# Mutations in a minibinder against an AbiEii/AbiGii family toxin

The target was a bacterial nucleotidyl transferase of the AbiEii/AbiGii toxin family.

Target sequence: MERLIAEEKARELRIDVTQVVRESWELILLKGLYDSPYGRDLIFKGGTALRLAHGSPRFSEDLDFSLLQDRLKSKFRGWVGKIIAPFPELALTDLEEKRYTYLAEIKVTQGYLPFPFRIKIEISRRGIRDYQWKLQLLSSAVSTVQVLGQVGALGQIYQDKISCLKDRGKPKDLFDLWYISQKLKVPYTPPPTTLKKKDLIRDLRKYLPKDFWPAVEELIP

Starting binder sequence: HKLIRQIRWHLTTLEFFVRVYKTTGDPEVLPAVEALLRQIRAFIRELERQGFRGTARRFRRRFRRIN

Folding the sequences together gives this model.
Amino acid sequence: MERLIAEEKARELRIDVTQVVRESWELILLKGLYDSPYGRDLIFKGGTALRLAHGSPRFSEDLDFSLLQDRLKSKFRGWVGKIIAPFPELALTDLEEKRYTYLAEIKVTQGYLPFPFRIKIEISRRGIRDYQWKLQLLSSAVSTVQVLGQVGALGQIYQDKISCLKDRGKPKDLFDLWYISQKLKVPYTPPPTTLKKKDLIRDLRKYLPKDFWPAVEELIP
Amino acid sequence: HKLIRQIRWHLTTLEFFVRVYKTTGDPEVLPAVEALLRQIRAFIRELERQGFRGTARRFRRRFRRIN
């Protein structure tokens, strides 16, 4: 993404330019993942799926997936390597094939940004049988890249978040539960939390357009 | 304490999702309903194990009314 284009998009979206550049690279990575022979096995989920498939205003840093079939055993490093190979801005900085998780960490160096950033790809190896997903277009105003892929349904992503809640009251999780409730037309109830409103604002503002900062205060009483 | 607040949140949230399902028939709410049902059962059993049997009984009655 060219500097002037990235800066224009950041002004239009009222977000830090780093989030624009990150989301542009996320779409490039998603295209590589879904165009590959193993793309048919991926179900895209989590906060970035809420953003790119379900219209969430929250920018997100990680690419999270479940698998319909695990055909990646012993192939994960070669696969990720091929996807990033065309892009000198991308470097693989960590890769693990754990018992229940494939994990890759990609360092992004964009010359006009003051600091590099990282995109984590995390793929659950836990079996899924009745995981609800739909074929959906992944897109963003930051890029002309469009990707067709298997995406977790809203109710399924809600289930994932309440099933895997850690440290109740994480700001991103509260926002995502609120967002899914709005989309499903279910009244939002704040989950129990030890966080205060200033903690939410501090942690979320870098991921939300400035227009949405006032709404963060509604996430807890 | 924390478990009691968590069970209350789950029960209130389940009530809203079930109401939306009964009103709209939207199947997209069903995975959330299923997860809430499963977690409420587990949390009430844990509350009983901790010795809060009266409170657990009250939660179980509320849970049955939703179902």
């Amino acid at each position: 993404m060219e500097r002037l284009i990235a800066e224009e998009k950041a002004r239009e979206l009222r977000i830090d330019v780093t989030q624009v550049v990150r989301e542009s690279w996320e779409l490039i990575l998603l295209k590589g993942l879904y165009d590959s022979p193993y793309g048919r096995d991926l179900i895209f989920k989590g906060g970035t799926a809420l953003r790119l498939a379900h219209g969430s205003p929250r920018f997100s840093e990680d690419l999270d997936f479940s698998l319909l079939q695990d055909r990646l055993k012993s192939k994960f490093r070669g696969w990720v390597g091929k996807i990033i190979a065309p892009f000198p801005e991308l470097a693989l900085t960590d890769l693990e094939e754990k018992r229940y998780t494939y994990l890759a960490e990609i360092k992004v160096t964009q010359g006009y940004l003051p600091f590099p950033f990282r995109i984590k790809i995390e793929i659950s190896r836990r079996g899924i049988r009745d995981y609800q997903w739909k074929l959906q277009l992944l897109s963003s105003a930051v890029s002309t890249v469009q990707v067709l892929g298997q995406v977790g349904a809203l109710g399924q992503i809600y289930q994932d978040k309440i099933s895997c809640l850690k440290d109740r009251g994480k700001p991103k999780d509260l926002f995502d539960l609120w967002y899914i409730s709005q989309k499903l037309k279910v009244p939002y109830t704040p989950p129990p939390t030890t966080l205060k409103k200033k903690d939410l604002i501090r942690d979320l503002r870098k991921y939300l357009p400035k227009d949405f900062w006032p709404a963060v205060e509604e996430l807890i009483p | 304490h924390k478990l009691i607040r968590q069970i209350r949140w789950h029960l209130t949230t389940l009530e809203f999702f079930v109401r939306v399902y009964k009103t709209t028939g939207d199947p997209e709410v069903l995975p959330a309903v299923e997860a809430l049902l499963r977690q409420i059962r587990a949390f009430i059993r844990e509350l009983e194990r901790q010795g809060f049997r009266g409170t657990a009984r009250r939660f179980r009655r509320r849970f049955r009314r939703i179902n």

All structures and binding outcomes described here came from computation, and none was measured.

## The first helix at Pro187 and the second near Gly155

The first mutant carried F16L, replacing a ring on the binder's first helix that lay against target Pro187. It was far inferior by the score to its parent sequence, the starting design. The mutant could not be placed on the target with confidence, so no contacts were available to explain why leucine did so poorly.

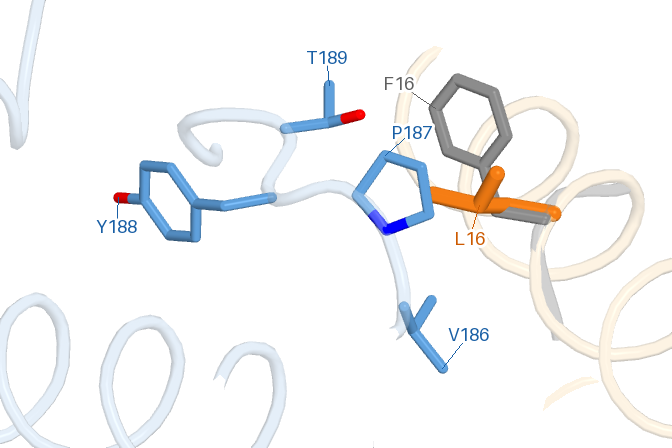
F16L is overlaid on the parent's pose near target Pro187 and Thr189, with the old side chain gray, the new one orange and target residues blue. Dashes in these pictures mark polar contacts in a single prediction; the description keeps to bonds found in a majority of the models.

P31E changed a proline on the second helix that rested on target Gln132, Gly155 and Gln156. This mutant was expected to be a much weaker binder and was set aside. The glutamate only grazed the target, and binder Glu28 lost its salt bridge to target Lys134. Trading a snug ring for a flexible acid with no firm partner may have unsettled this end of the interface.

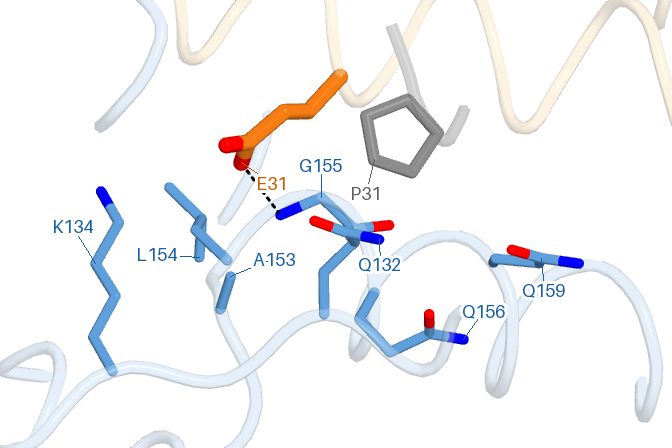
P31E is shown with target Gln132, Lys134, Gly155 and Gln156.

## The proline-rich loop and Ile162

W9F altered a tryptophan that touched target Ile162 and the loop from Thr189 to Pro192, with hydrogen bonds to the backbone of Thr189 and Pro190. By the score, the mutant was far inferior, and no reliable binding position emerged. Phenylalanine is smaller and lacks the indole NH, so lost packing, lost hydrogen bonding or both could have been responsible.

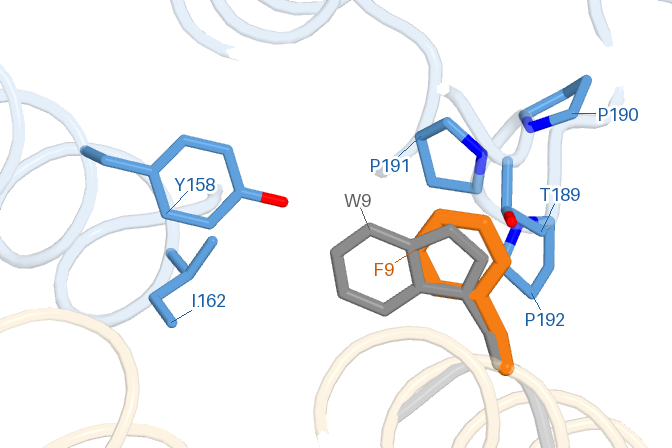
W9F is overlaid on the parent's pose beside target Ile162 and Thr189 to Pro192.

In Q39Y, tyrosine replaced a glutamine that lay against target Ile162 and hydrogen-bonded to its backbone and to target Ser163. A much weaker binder was expected. Tyrosine kept the packing and the Ser163 bond but lost the backbone bond, while binder Ala35 came away from Ile162. The ring may have been too bulky to let the second helix sit closely.

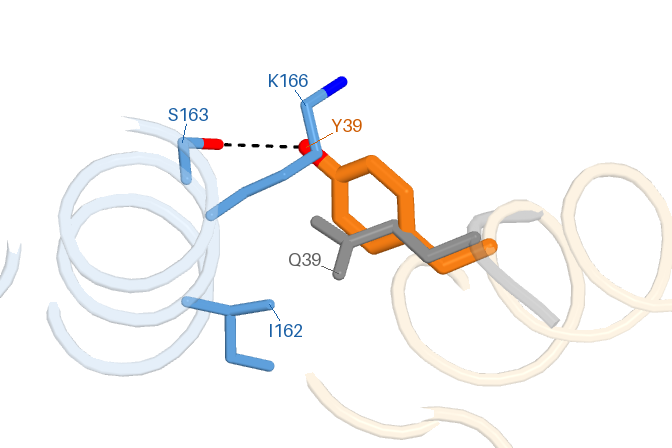
Q39Y appears with target Ile162, Ser163 and Lys166.

The next mutant combined K2E, W9L and E28Y. In the binder, Lys2 had no steady partner, Trp9 held the target's proline-rich loop, and Glu28 paired with target Lys134 while touching Leu154 and Leu184. The combination was far inferior by the score and could not be docked convincingly. Disturbing two attachment points at once was a plausible cause, although no single mutation could be blamed.

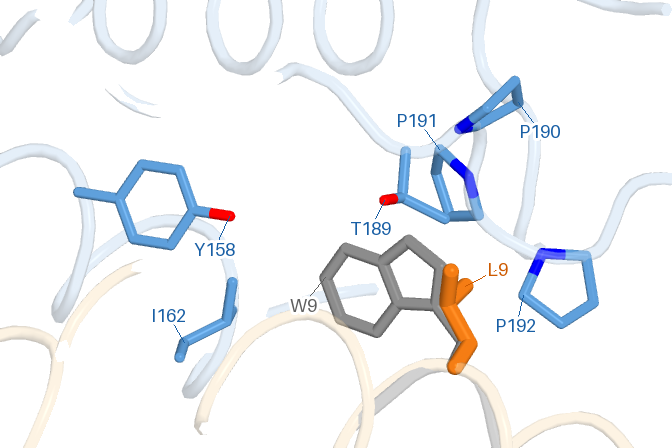
W9L is overlaid on the parent's pose near target Tyr158, Ile162 and Thr189 to Pro192.

## The stretch from Val186 to Thr189

F16I, V20Y and Q39D together replaced residues that touched, respectively, target Pro187, Val186, and Ile162 with Ser163. This mutant was expected to be a weaker binder, so the starting design remained the parent sequence. Binder Ile16 and Tyr20 still met the loop, and Asp39 formed a salt bridge with target Lys166. However, binder Trp9 lost its packing against target Pro190, as did Ala35 against Ile162. The new ion pair apparently did not compensate.

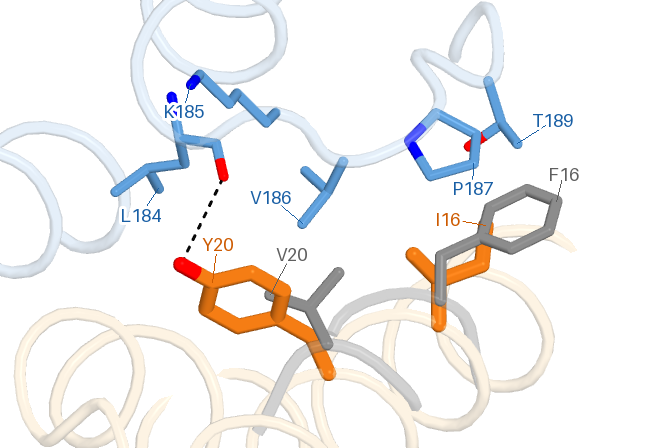
F16I and V20Y are shown with target Val186, Pro187 and Thr189.

F16N put a small amide in place of the ring lying on target Pro187. The mutant was superior by the score and became the parent sequence. Asn16 still touched Pro187 and added a hydrogen bond to target Thr189, which binder Thr12 now also contacted. The gain probably came from giving the threonine a polar partner, something the side chains of phenylalanine, leucine and isoleucine cannot do.

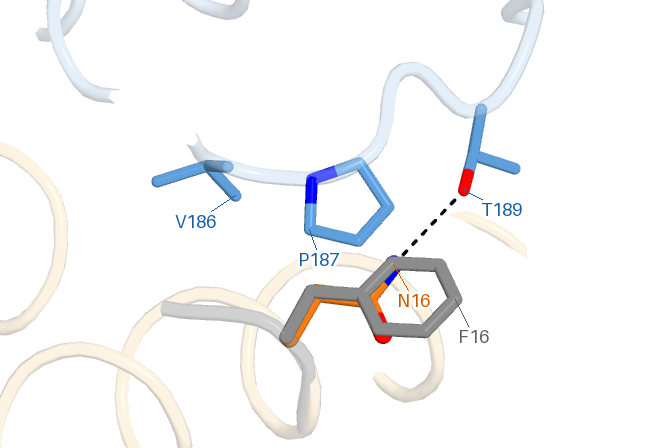
F16N appears beside target Val186, Pro187 and Thr189.

## The helix from Tyr158 to Lys166, and Lys134

Q6F, H10L and P31E were then made together. Binder Gln6 had only brushed target Pro192, His10 had no steady contact, and Pro31 sat on target Gln132, Gly155 and Gln156. The result was expected to be a stronger binder, and all three mutations were carried forward. Phe6 lay against target Ile162, Leu165, Lys166 and Pro192, Leu10 reached Ile162, and Glu31 formed a salt bridge with target Lys134. Covering this largely nonpolar patch may have driven the gain, but the contributions were not separated. P31E had been very costly alone, so either its new surroundings suited it or the other mutations outweighed it.

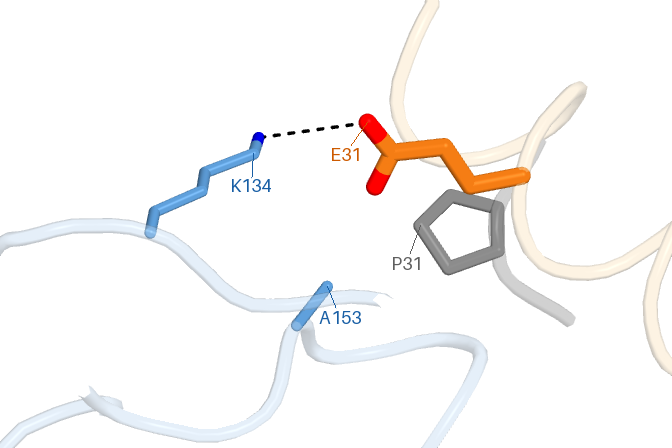
P31E is shown with target Lys134 and Ala153, with the earlier binder overlaid on the new pose.

Q39V removed a glutamine that by now touched target Gln159 and Ile162 and hydrogen-bonded to Ser163 and the Gln159 backbone. Superior by the score, this mutant became the parent sequence. Valine kept only the packing against Gln159, but binder Ala32 settled onto target Tyr158, and Glu31 gained a hydrogen bond to the backbone of target Gly155. Taken with the tyrosine result, this suggested that a compact, uncharged side chain let the helix seat better, even at the cost of its own hydrogen bonds.

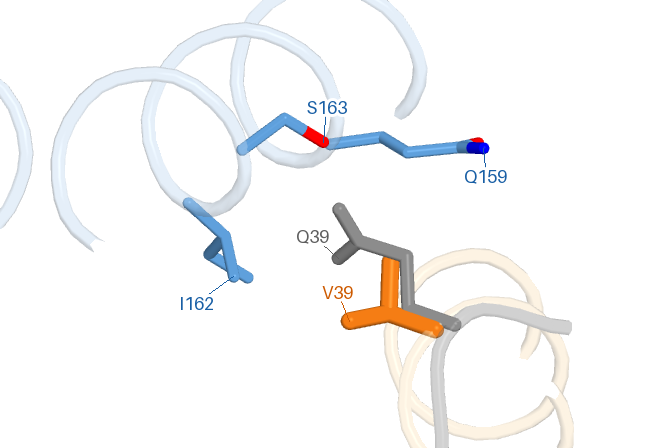
Q39V appears with target Gln159, Ile162 and Ser163.

Another mutant joined F6Y, F17V and L36F. Binder Phe6 had touched target Ile162, Leu165 and Lys166, Phe17 had spanned target Tyr158 and Val186, and Leu36 had met Tyr158. It was expected to be a weaker binder and was not kept. Tyr6 gained hydrogen bonds to the target backbone at Ile162 and Lys166, and Phe36 added contact with Ile162, but Val17 no longer reached Tyr158. That gap may have outweighed the additions, though any of the three mutations could have contributed.

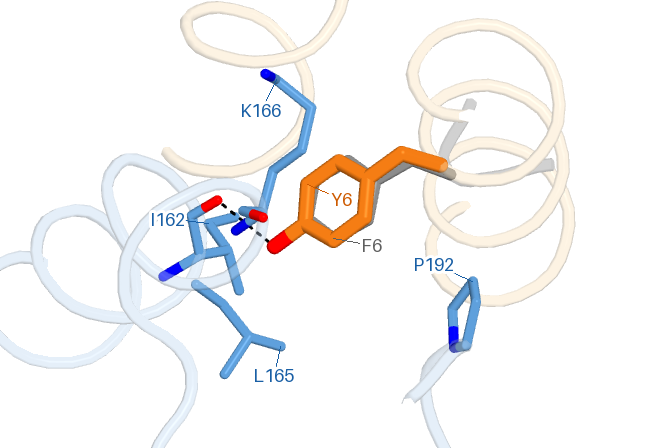
F6Y is shown among target Ile162, Leu165, Lys166 and Pro192.

## The first helix from Val186 to Pro192

V20A shortened a binder side chain that rested on target Val186. The score was about unchanged, and the parent sequence stayed. Alanine scarcely reached Val186, which suggested that this contact contributed little.

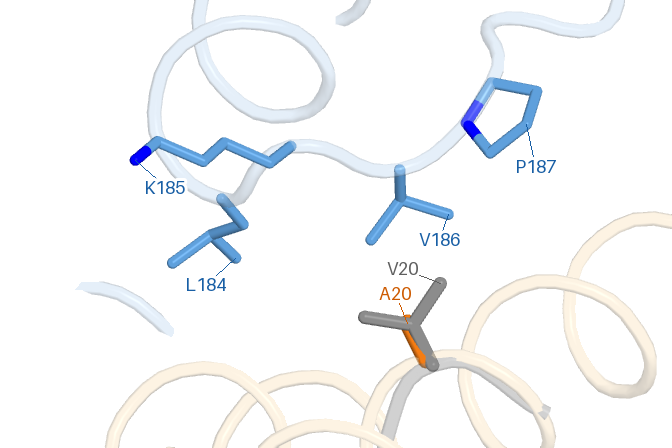
V20A appears beside target Leu184 to Pro187.

F6M, W9M and F17W exchanged three binder aromatics: Phe6 on the target helix around Leu165, Trp9 on Leu165, Leu177 and the proline-rich loop, and Phe17 on Tyr158 and Val186. The mutant was expected to bind about as well as the parent sequence and was not adopted. Both methionines kept part of the earlier packing, although position 9 lost its backbone hydrogen bond, and Trp17 extended to target Leu184. Tryptophan at position 9 was therefore replaceable in this setting. Flexible methionine may have fitted the loop better than phenylalanine or leucine, or contacts elsewhere may have compensated.

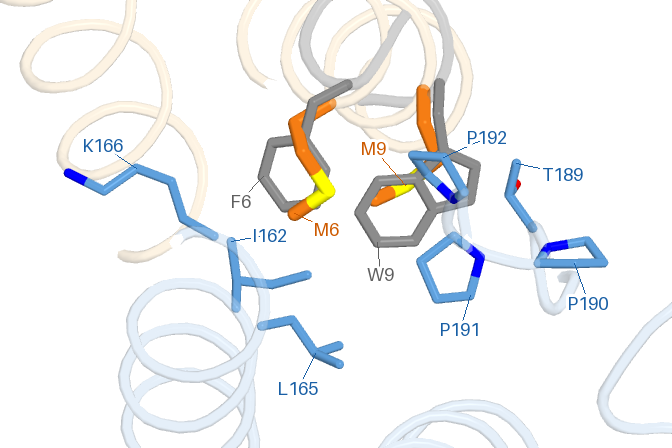
W9M and F6M are shown with target Ile162, Leu165 and Thr189 to Pro192.

## Around Leu184 and Lys166

D26Y changed an aspartate in the binder's loop that only skimmed target Leu184. The mutant was roughly level by the score and was not retained. Tyrosine found no lasting partner, so the position probably lay too far out for a larger side chain to help.

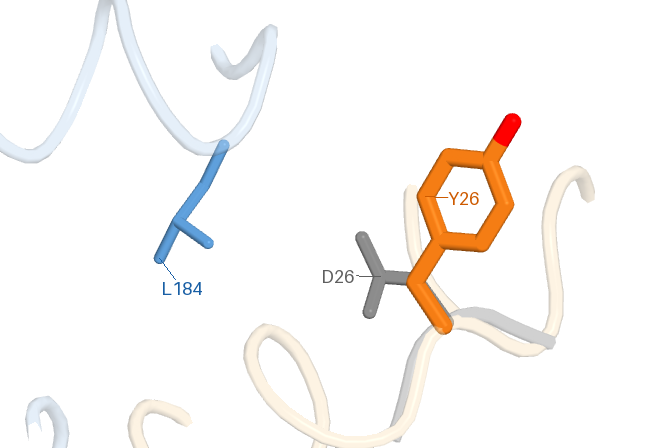
D26Y appears with target Leu184.

F43V removed a ring on the second helix that leaned on target Lys166. Predicted binding hardly changed, and Phe43 was kept. Valine made no steady contact, while binder Leu36 and Arg38 gained packing against target Ile162 and Gln159, respectively. Either the ring mattered little or these adjustments offset its loss.

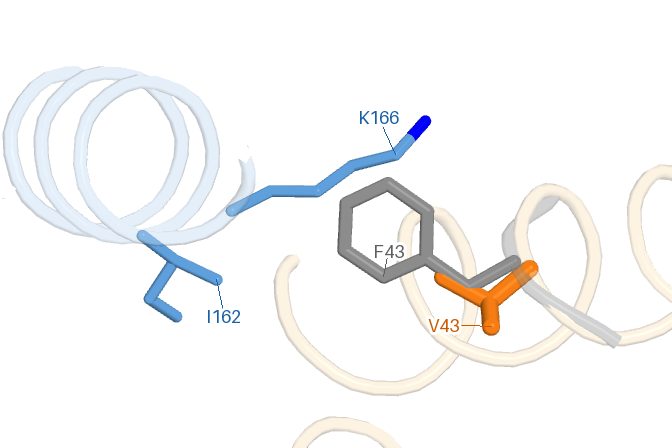
F43V is shown with target Ile162 and Lys166.

F17I, V20D and V29D altered binder residues that together covered target Tyr158, Val186 and Leu184. Expected to be a much weaker binder, the mutant was dropped. It was modelled in a different position, with Ile17 grazing target Ser163, Asp20 paired with target Arg129, and Asp29 lacking a steady partner. Burying carboxylates against nonpolar side chains is costly, which may have driven the move, although the isoleucine's part was not isolated.

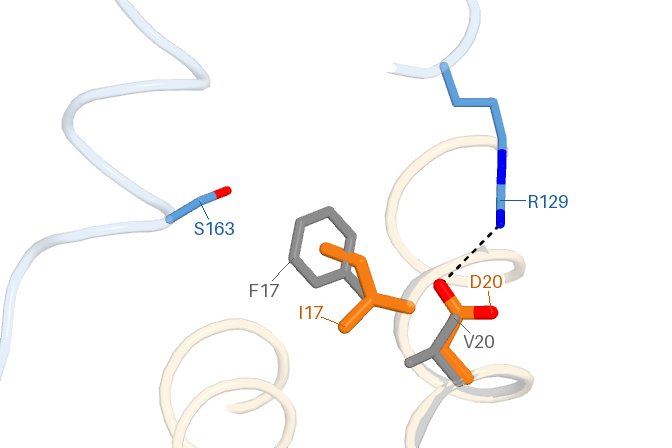
F17I and V20D appear with target Arg129 and Ser163, with the earlier binder overlaid on the new pose.

V20M lengthened the side chain that touched target Val186. By the score it was comparable to the parent sequence, which was retained. Methionine reached target Lys185 as well as Val186, and binder Phe17 gained contact with target Leu184. As with alanine, the size of a nonpolar residue here seemed to matter little.

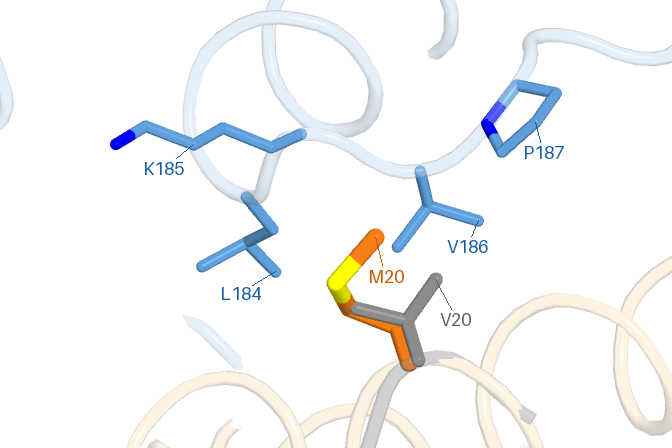
V20M is shown beside target Leu184 to Pro187.

## The interface as a whole

The best design carried Q6F, H10L, F16N, P31E and Q39V. It was expected to be a much stronger binder than the starting design, and its interface was predicted with confidence.

Final binder sequence: HKLIRFIRWLLTTLENFVRVYKTTGDPEVLEAVEALLRVIRAFIRELERQGFRGTARRFRRRFRRIN

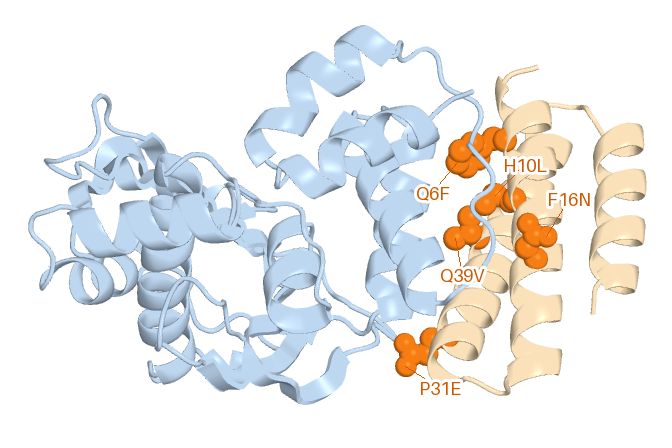
The whole final complex shows the target in pale blue and the binder in pale orange, with side chains that differ from the start as orange spheres.

The predictions favored nonpolar side chains at binder positions 6, 9 and 10, covering target Ile162, Leu165 and the proline-rich loop, and an aromatic ring at 17 spanning target Tyr158 and Val186. Beside this core they favored asparagine at 16, bonded to target Thr189, and compact valine at 39. Glutamate at 31 was part of an improvement only alongside Phe6 and Leu10, where it paired with target Lys134. Positions 26 and 43 tolerated the replacements tried, and 20 accepted smaller or larger nonpolar residues. The predictions disfavored leucine at 16, phenylalanine at 9 and tyrosine at 39, along with combinations that shrank residue 17 or aimed acids at target Leu184 and Val186.